# A nanobody against an EfeO-type cupredoxin-like domain, mutation by mutation

The starting design is a 126-residue nanobody that lays its CDR3 loop along a strand of its target, the EfeO-type cupredoxin-like domain-containing protein of Ammoniphilus oxalaticus. Every structure and outcome here is computed, and none is measured in a laboratory.

Target sequence: MEAAQPKIIVMSEQGFIPQQMAFKKGAQVELIVHNQGKLARRFVIPGFAVTSPFLMEGEMASIRFIPNQTGSFPIQGATSHTAEDPLIGSFVITE

Starting binder: QVQLVESGGGSVQAGGSLRLSCAASGNISSIRLMGWFRQAPGKEREGVAALFVGSGEPYYADSVKGRFTVSLDNAKNTVYLQMNSLKPEDTALYYCAALVNSDIFILRRAADYDYWGQGTQVTVSA

Here is the predicted structure of the unmutated complex.
């Protein structure tokens, strides 16, 4: 199987970089999530039931999924501390 | 089933070079990621390098970046670790590992890898 080069998103206490990314419905997405923040965070895409393990500072996760709906879907960088606000960004899925 | 066999370990003086090989066999079409790990006496096993089999994209620990290079020979189903500018602190038992079909994983976390080689010793003398 020949995979496209992974797309990179960085999360830190400053948020997501980029804050928004676009993908095509039905095309497999391969994403590298890099936690450059001090806090451990999970990367979450609720609309596609994606939840990463906690990433410690400096860790990278590979995430593969196929978006099956068009629209704008929130992404989150959630800490283990429920009182902390999650990082918020979005994925936009087009035809 | 995937089998991994490392070779190329040995002794070398500081500043020298070694090239480790990891030959993969069995159900190798399922391998998504190949990784190199090392464990020095009294220390935890640490991820040194990883390589996506499909794209060839490599990732390295900061301690070896610029000195080590991971590569893949698809024709031989063999992953290499070229180790240059070796230091005494690189002395360790080096393991090859393979990660098969997983949708979510951490690139250098040993617990996510499914198959392991036996290890090959690298000793770097001052």
């Amino acid at each position: 199987m020949e995979a496209a080069q992974p797309k990179i998103i960085v999360m830190s206490e400053q948020g997501f970089i980029p804050q928004q990314m676009a993908f095509k419905k039905g095309a497999q997405v391969e994403l590298i999530v890099h936690n450059q923040g001090k806090l451990a965070r999970r990367f979450v895409i609720p609309g596609f039931a994606v939840t990463s393990p906690f990433l410690m500072e400096g860790e990278m996760a590979s995430i593969r999924f196929i978006p099956n709906q068009t629209g704008s879907f929130p992404i989150q960088g959630a800490t283990s501390h429920t009182a902390e606000d999650p990082l918020i960004g979005s994925f936009v899925i087009t035809e | 089933q995937v089998q991994l066999v490392e070779s190329g370990g040995g002794s070398v003086q500081a500043g020298g070079s070694l090239r480790l090989s990891c030959a993969a066999s069995g159900n190798i079409s399922s391998i998504r990621l190949m990784g190199w790990f090392r464990q020095a006496p009294g220390k935890e096993r640490e991820g040194v390098a990883a390589l996506f089999v499909g794209s060839g994209e490599p990732y390295y620990a900061d301690s070896v970046k610029g000195r080590f290079t991971v590569s893949l020979d698809n024709a031989k189903n063999t992953v290499y670790l070229q180790m240059n500018s070796l230091k005494p602190e690189d002395t360790a038992l080096y393991y090859c590992a393979a990660l098969v079909n997983s949708d979510i994983f951490i690139l250098r976390r040993a617990a996510d890898y499914d198959y392991w080689g036996q290890g090959t010793q690298v000793t770097v003398s001052a």

Residues are numbered sequentially along each chain, not by an antibody scheme. In CDR3, the backbones of Asp103, Phe105 and Leu107 hydrogen-bond to those of target Arg64, Ser62 and Met60, much as neighbouring strands pair in a sheet. Binder Ile104 and Ile106 add nonpolar contact, and Arg109 reaches target Glu59. From CDR1, Arg32 pairs with target Glu30, while Phe52 and Tyr59 of CDR2 rest on target Ile32 and Met60, respectively.

## The CDR3 strand and the charges around it

The sequence with Asp103 changed to Ser is predicted to bind more loosely than the start, which is the running best. Aspartate forms a salt bridge with target Arg64 as well as the backbone bond. Serine could keep the backbone bond, so the missing charge is a plausible cause, though the variant has no reliable modelled placement to confirm this.

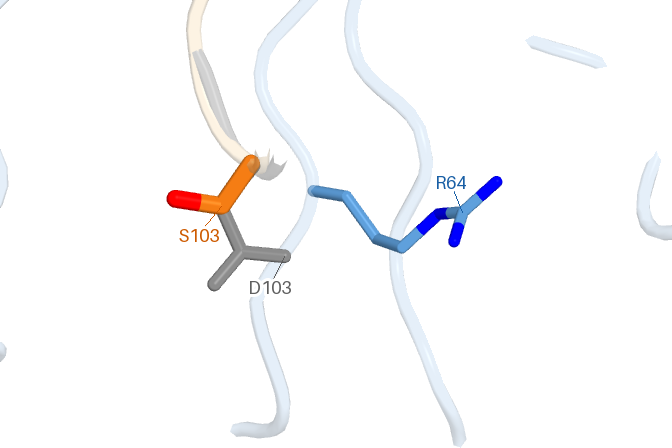
Asp103 to Ser beside target Arg64, with the old side chain in gray, the new one in orange and the target in blue. In every panel, a dashed line is a polar contact in that particular model; a bond that most other predictions lack is treated as absent in the text.

As a variant of the running best, Ile104 to Phe is a weaker predicted binder. Isoleucine fits against target Ser52 and Ile63. The variant's position is uncertain, but a rigid aromatic ring may be too bulky for that space.

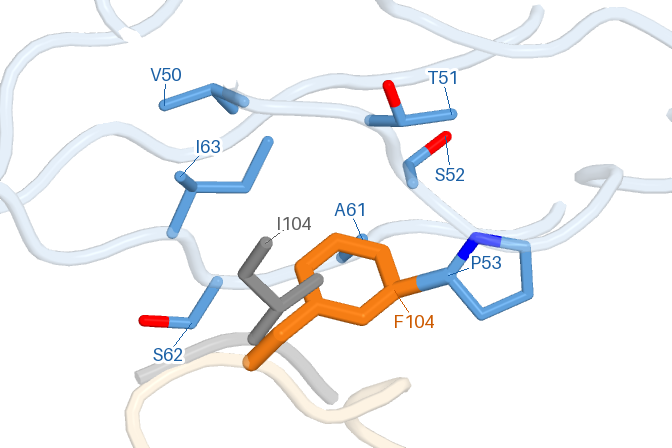
Ile104 to Phe, with target Val50 through Pro53 and Ala61 through Ile63.

Mutating Arg109 to Asn greatly destabilizes the modelled complex. Arginine makes a salt bridge with target Glu59 and a hydrogen bond to the backbone of target Phe54. Asparagine, short and neutral, probably cannot span these partners, and no dependable binding arrangement emerges.

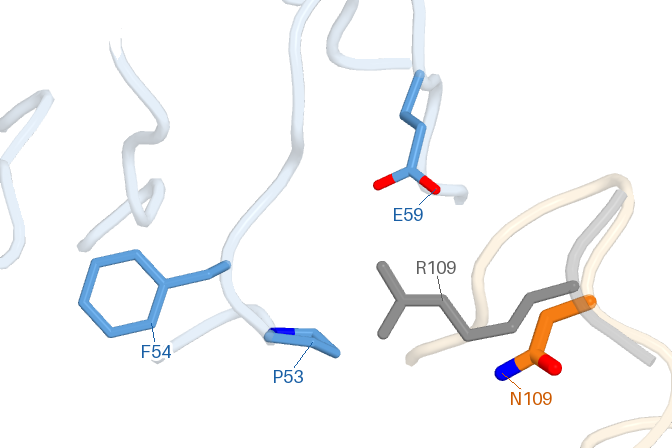
Arg109 to Asn, with target Pro53, Phe54 and Glu59.

In terms of predicted binding, Arg32 to Lys is a large step backward. Besides pairing with target Glu30, arginine hydrogen-bonds to target Ser62 and lies against target Arg64 despite their like charges. The lysine variant cannot be placed with confidence. Since it keeps the positive charge, arginine's flat, hydrogen-bonding guanidinium group seems to matter. The start remains the running best.

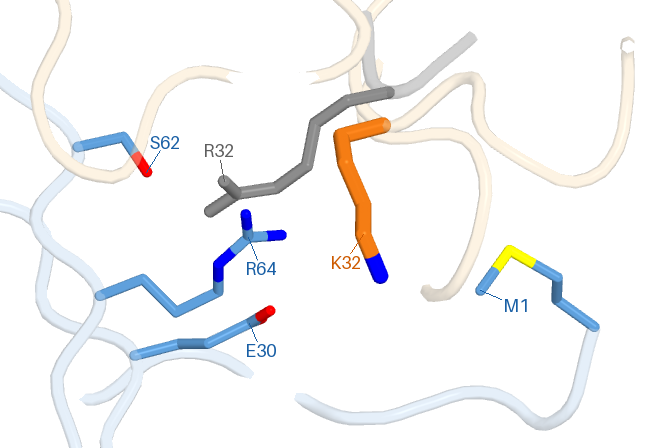
Arg32 to Lys, with target Glu30, Ser62 and Arg64.

## The rim of the interface

As a result of mutating Glu57 to Ser, predicted affinity increases. This CDR2 glutamate only grazes target Gln5, in a loop near the N terminus, whereas serine hydrogen-bonds to it. A small, neutral hydroxyl may suit this edge better than a long acid. Ser57 is carried forward.

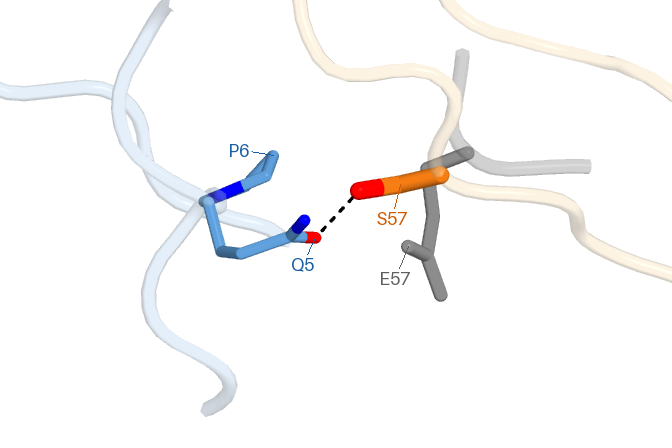
Glu57 to Ser, with target Gln5 and Pro6.

If the binder also takes on Arg108 to Ser, its engagement with the target is expected to be enhanced. The CDR3 arginine brushes target Gly58, and serine just reaches target Glu59, so the contacts do not explain the gain. Ser108 joins the running best.

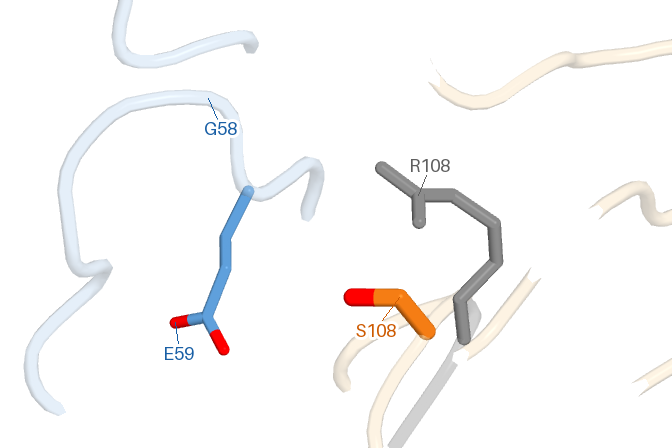
Arg108 to Ser, with target Gly58 and Glu59.

## CDR3 side chains and outlying loop positions

The sequence containing Asp103 to Glu is predicted to bind about as tightly as the running best. Glutamate keeps the backbone bond to target Arg64 but loses the salt bridge. Taken with the serine variant, this suggests that a negative charge near Arg64 helps even without a close ion pair. Asp103 stays.

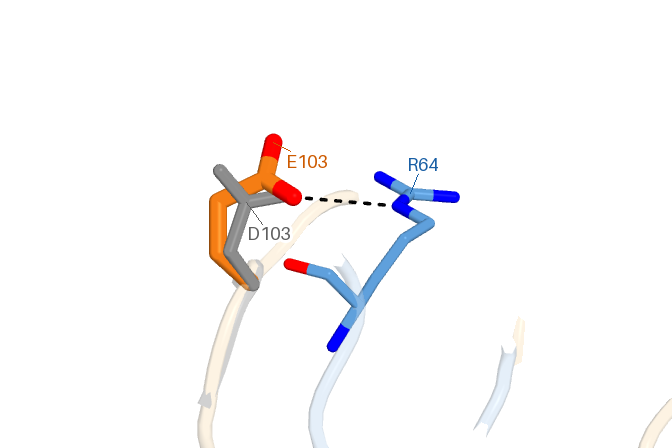
Asp103 to Glu, with target Arg64.

As a variant of the running best, Ile28 to Thr is computed to be about equally effective. Neither side chain at this CDR1 position makes lasting contact with the target, which fits the lack of effect. The mutation is not adopted from this variant.

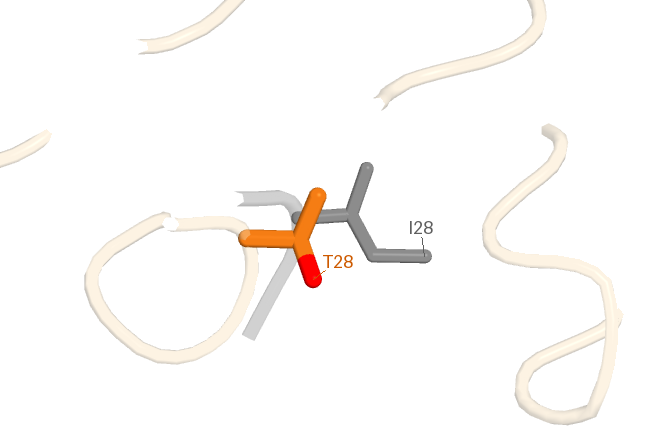
Ile28 to Thr, with no target residue near enough to draw.

Together, Ile28 to Thr, Pro58 to Ala, Ile106 to Val and Ala110 to Pro stabilize the predicted complex. Only position 106 touches the target consistently: valine keeps isoleucine's contacts with target Pro53, Leu55 and Glu59 but gives up Met60 and Ala61. Reduced contact does not readily explain a gain. Proline restricts the backbone, so removing one from CDR2 and adding one to CDR3 could alter how the loops sit, but no single mutation can be credited. All four enter the running best.

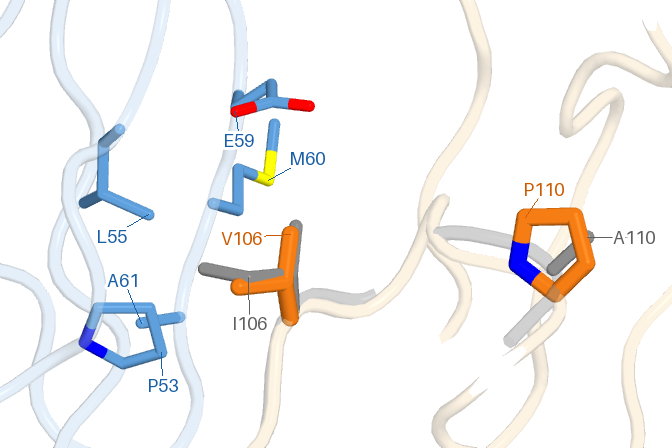
Ile106 to Val and Ala110 to Pro, with target Pro53, Leu55, Glu59, Met60 and Ala61.

## CDR2 and the surface it faces

For predicted binding, Tyr59 to Asn is a major step backward. In the running best, the tyrosine ring lies across target Ile32 and Met60, while asparagine hardly reaches Met60. Binder Leu107 also loses contact with Ile32, and a new contact between binder Ser55 and target Gln5 does not compensate. This nonpolar patch appears to need broader cover than a small amide gives, so Tyr59 stays.

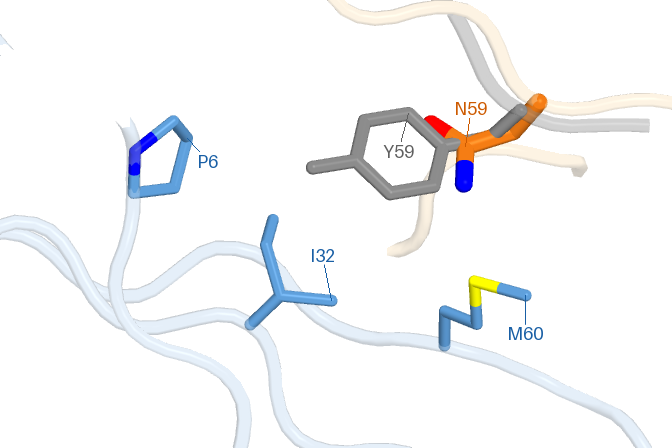
Tyr59 to Asn, with target Pro6, Ile32 and Met60.

As a result of combining Ser55 to Phe, Ser57 to Trp, Tyr59 to Leu and Asp103 to Leu, predicted affinity falls sharply. In the running best, both serines only skim the target's N-terminal loop, where large rings might crowd. The variant also gives up the tyrosine ring on target Ile32 and Met60 and the charge facing target Arg64. It yields no trustworthy placement, the possible causes cannot be separated, and it is dropped.

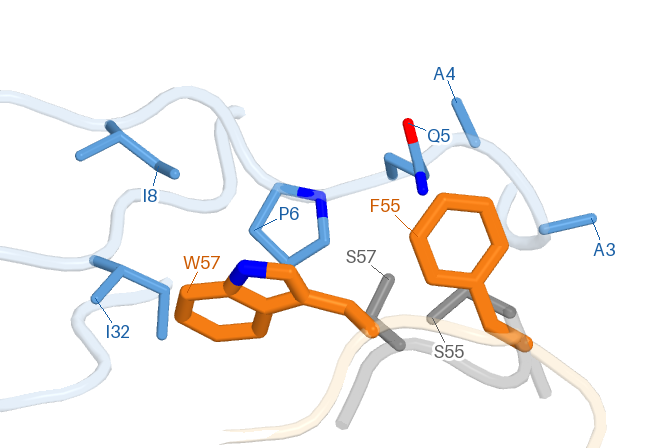
Ser55 to Phe and Ser57 to Trp, laid onto the earlier design's pose, with target Ala3 through Pro6, Ile8 and Ile32.

## CDR3 around target Glu59 and Met60

If the binder takes on Ser108 to Phe, its engagement is expected to be preserved. Serine's faint touch on target Glu59 gives way to a ring resting against target Met60, and binder Ser57 regains its hydrogen bond to target Gln5. Added contact thus need not improve a design. Because a large ring is tolerated, arginine's earlier disadvantage probably reflects something other than bulk alone. Ser108 stays.

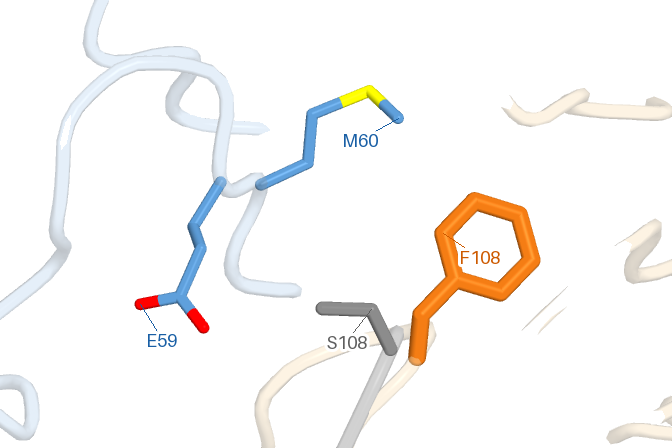
Ser108 to Phe, with target Glu59 and Met60.

The sequence carrying Arg109 to Trp is predicted to bind more loosely. Tryptophan lies against target Pro53 and Glu59 and hydrogen-bonds to the latter, but the salt bridge and the bond to the target's Phe54 backbone are gone. Elsewhere, binder Ser55 gains contact with target Gln5 and binder Leu107 loses target Ile32. As with asparagine, a neutral side chain seems unable to replace arginine's combination of reach and charge, and Arg109 stays.

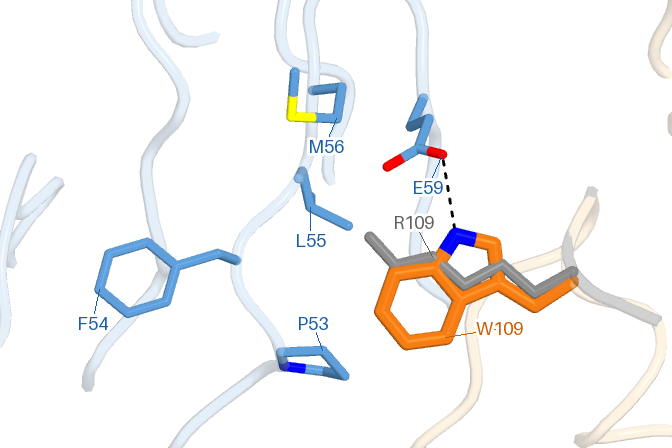
Arg109 to Trp, with target Pro53 through Met56 and Glu59.

As a variant of the running best, the reversion Val106 to Ile is a similarly effective predicted binder. Isoleucine keeps target Pro53, Leu55 and Glu59 and recovers Met60 and Ala61, to no clear benefit. Either branched side chain appears to serve, which suggests that the earlier four-mutation gain owes little to this position. Val106 is retained.

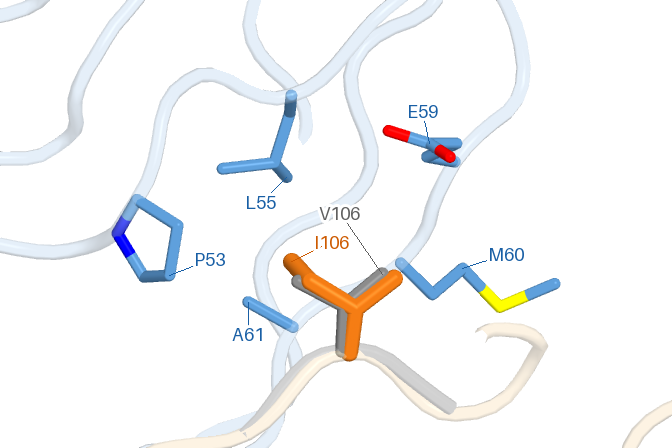
Val106 to Ile, with target Pro53, Leu55, Glu59, Met60 and Ala61.

Mutating Leu107 to Pro strongly destabilizes the modelled complex. Leucine nestles among target Ile32, Met60, Ala61 and Ser62 and pairs its backbone with Met60. Proline still touches Met60, but the backbone bond disappears, the binder shifts, and its Tyr59 loses target Ile32. Lacking both an amide hydrogen and leucine's reach, proline likely disrupts strand pairing and nonpolar packing at once. Leu107 stays.

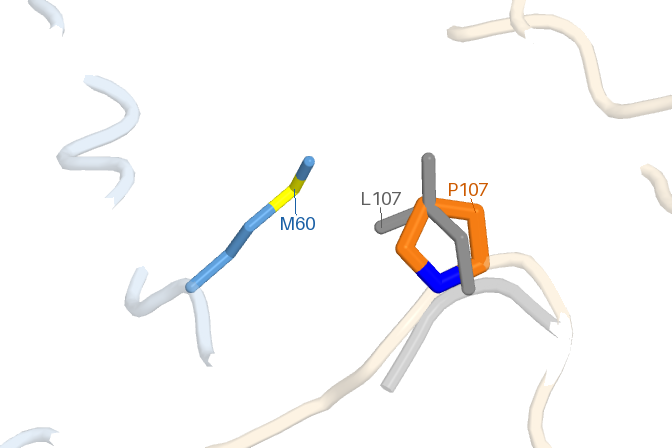
Leu107 to Pro beside target Met60, with the old binder laid onto the new pose.

## Across the CDR loops

In terms of predicted binding, the combination of Arg32 to Leu, Phe52 to Leu, Ser108 to Arg and Arg109 to Ser is a large setback. It removes the salt bridges to target Glu30 and Glu59, takes an aromatic ring off target Ile32, and undoes the favorable mutation at 108. No credible binding geometry is found. Earlier variants make positions 32, 108 and 109 all suspects, while the effect at 52 is unknown. None of these mutations is kept.

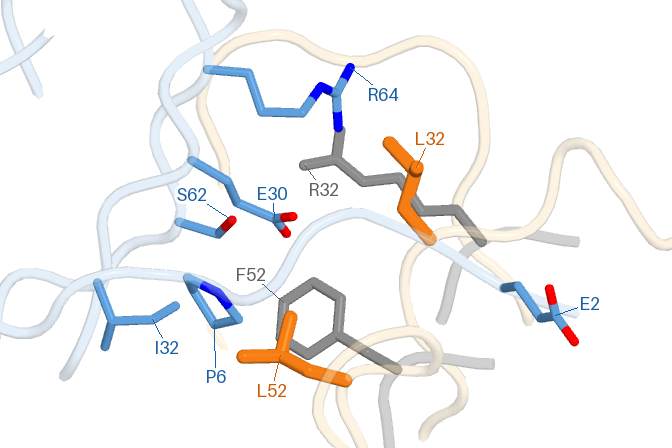
Arg32 to Leu and Phe52 to Leu, with target Glu30, Ile32, Ser62 and Arg64.

After mutation of Gly54 to Ala, predicted affinity holds. Both residues make only glancing contact with target Ala3, so CDR2 seems to have room for a methyl group but little use for it. Gly54 stays.

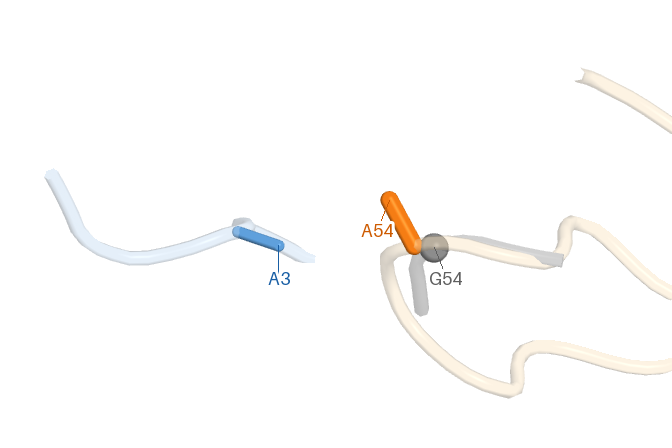
Gly54 to Ala, with target Ala3.

## The whole interface

The best design overall carries Ile28 to Thr, Glu57 to Ser, Pro58 to Ala, Ile106 to Val, Arg108 to Ser and Ala110 to Pro. It is predicted to bind far better than the start, and its interface is modelled with confidence.

Final binder: QVQLVESGGGSVQAGGSLRLSCAASGNTSSIRLMGWFRQAPGKEREGVAALFVGSGSAYYADSVKGRFTVSLDNAKNTVYLQMNSLKPEDTALYYCAALVNSDIFVLSRPADYDYWGQGTQVTVSA

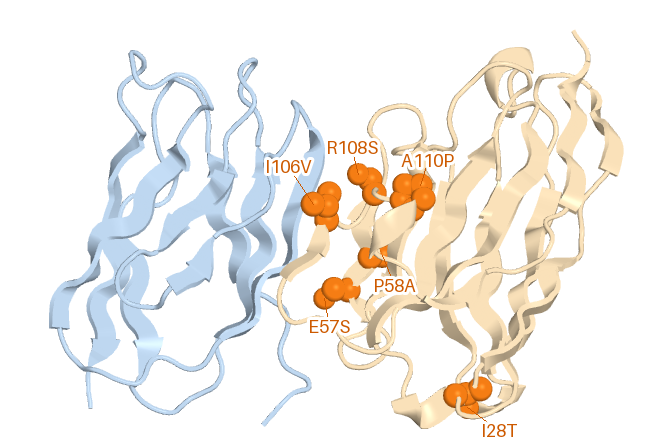
The final complex, with the target in pale blue, the binder in pale orange and the side chains that differ from the start as orange spheres.

Against this target, the predictions favor a CDR3 whose backbone at 103, 105 and 107 pairs with the target strand from Met60 to Arg64. Along it, they favor an acid at 103, isoleucine over phenylalanine at 104, valine or isoleucine at 106, and leucine at 107. Arginines at binder positions 32 and 109 meet target Glu30 and Glu59, while binder Tyr59, alongside Phe52 and Leu107, covers the nonpolar patch of target Ile32 and Met60.

The predictions disfavor replacing either arginine, even with lysine at 32, as well as removing the charge at 103, placing a small polar residue at 59 or putting proline at 107. The gains traceable to single mutations lie at the rim, where serine is preferred to glutamate at 57 and to arginine at 108.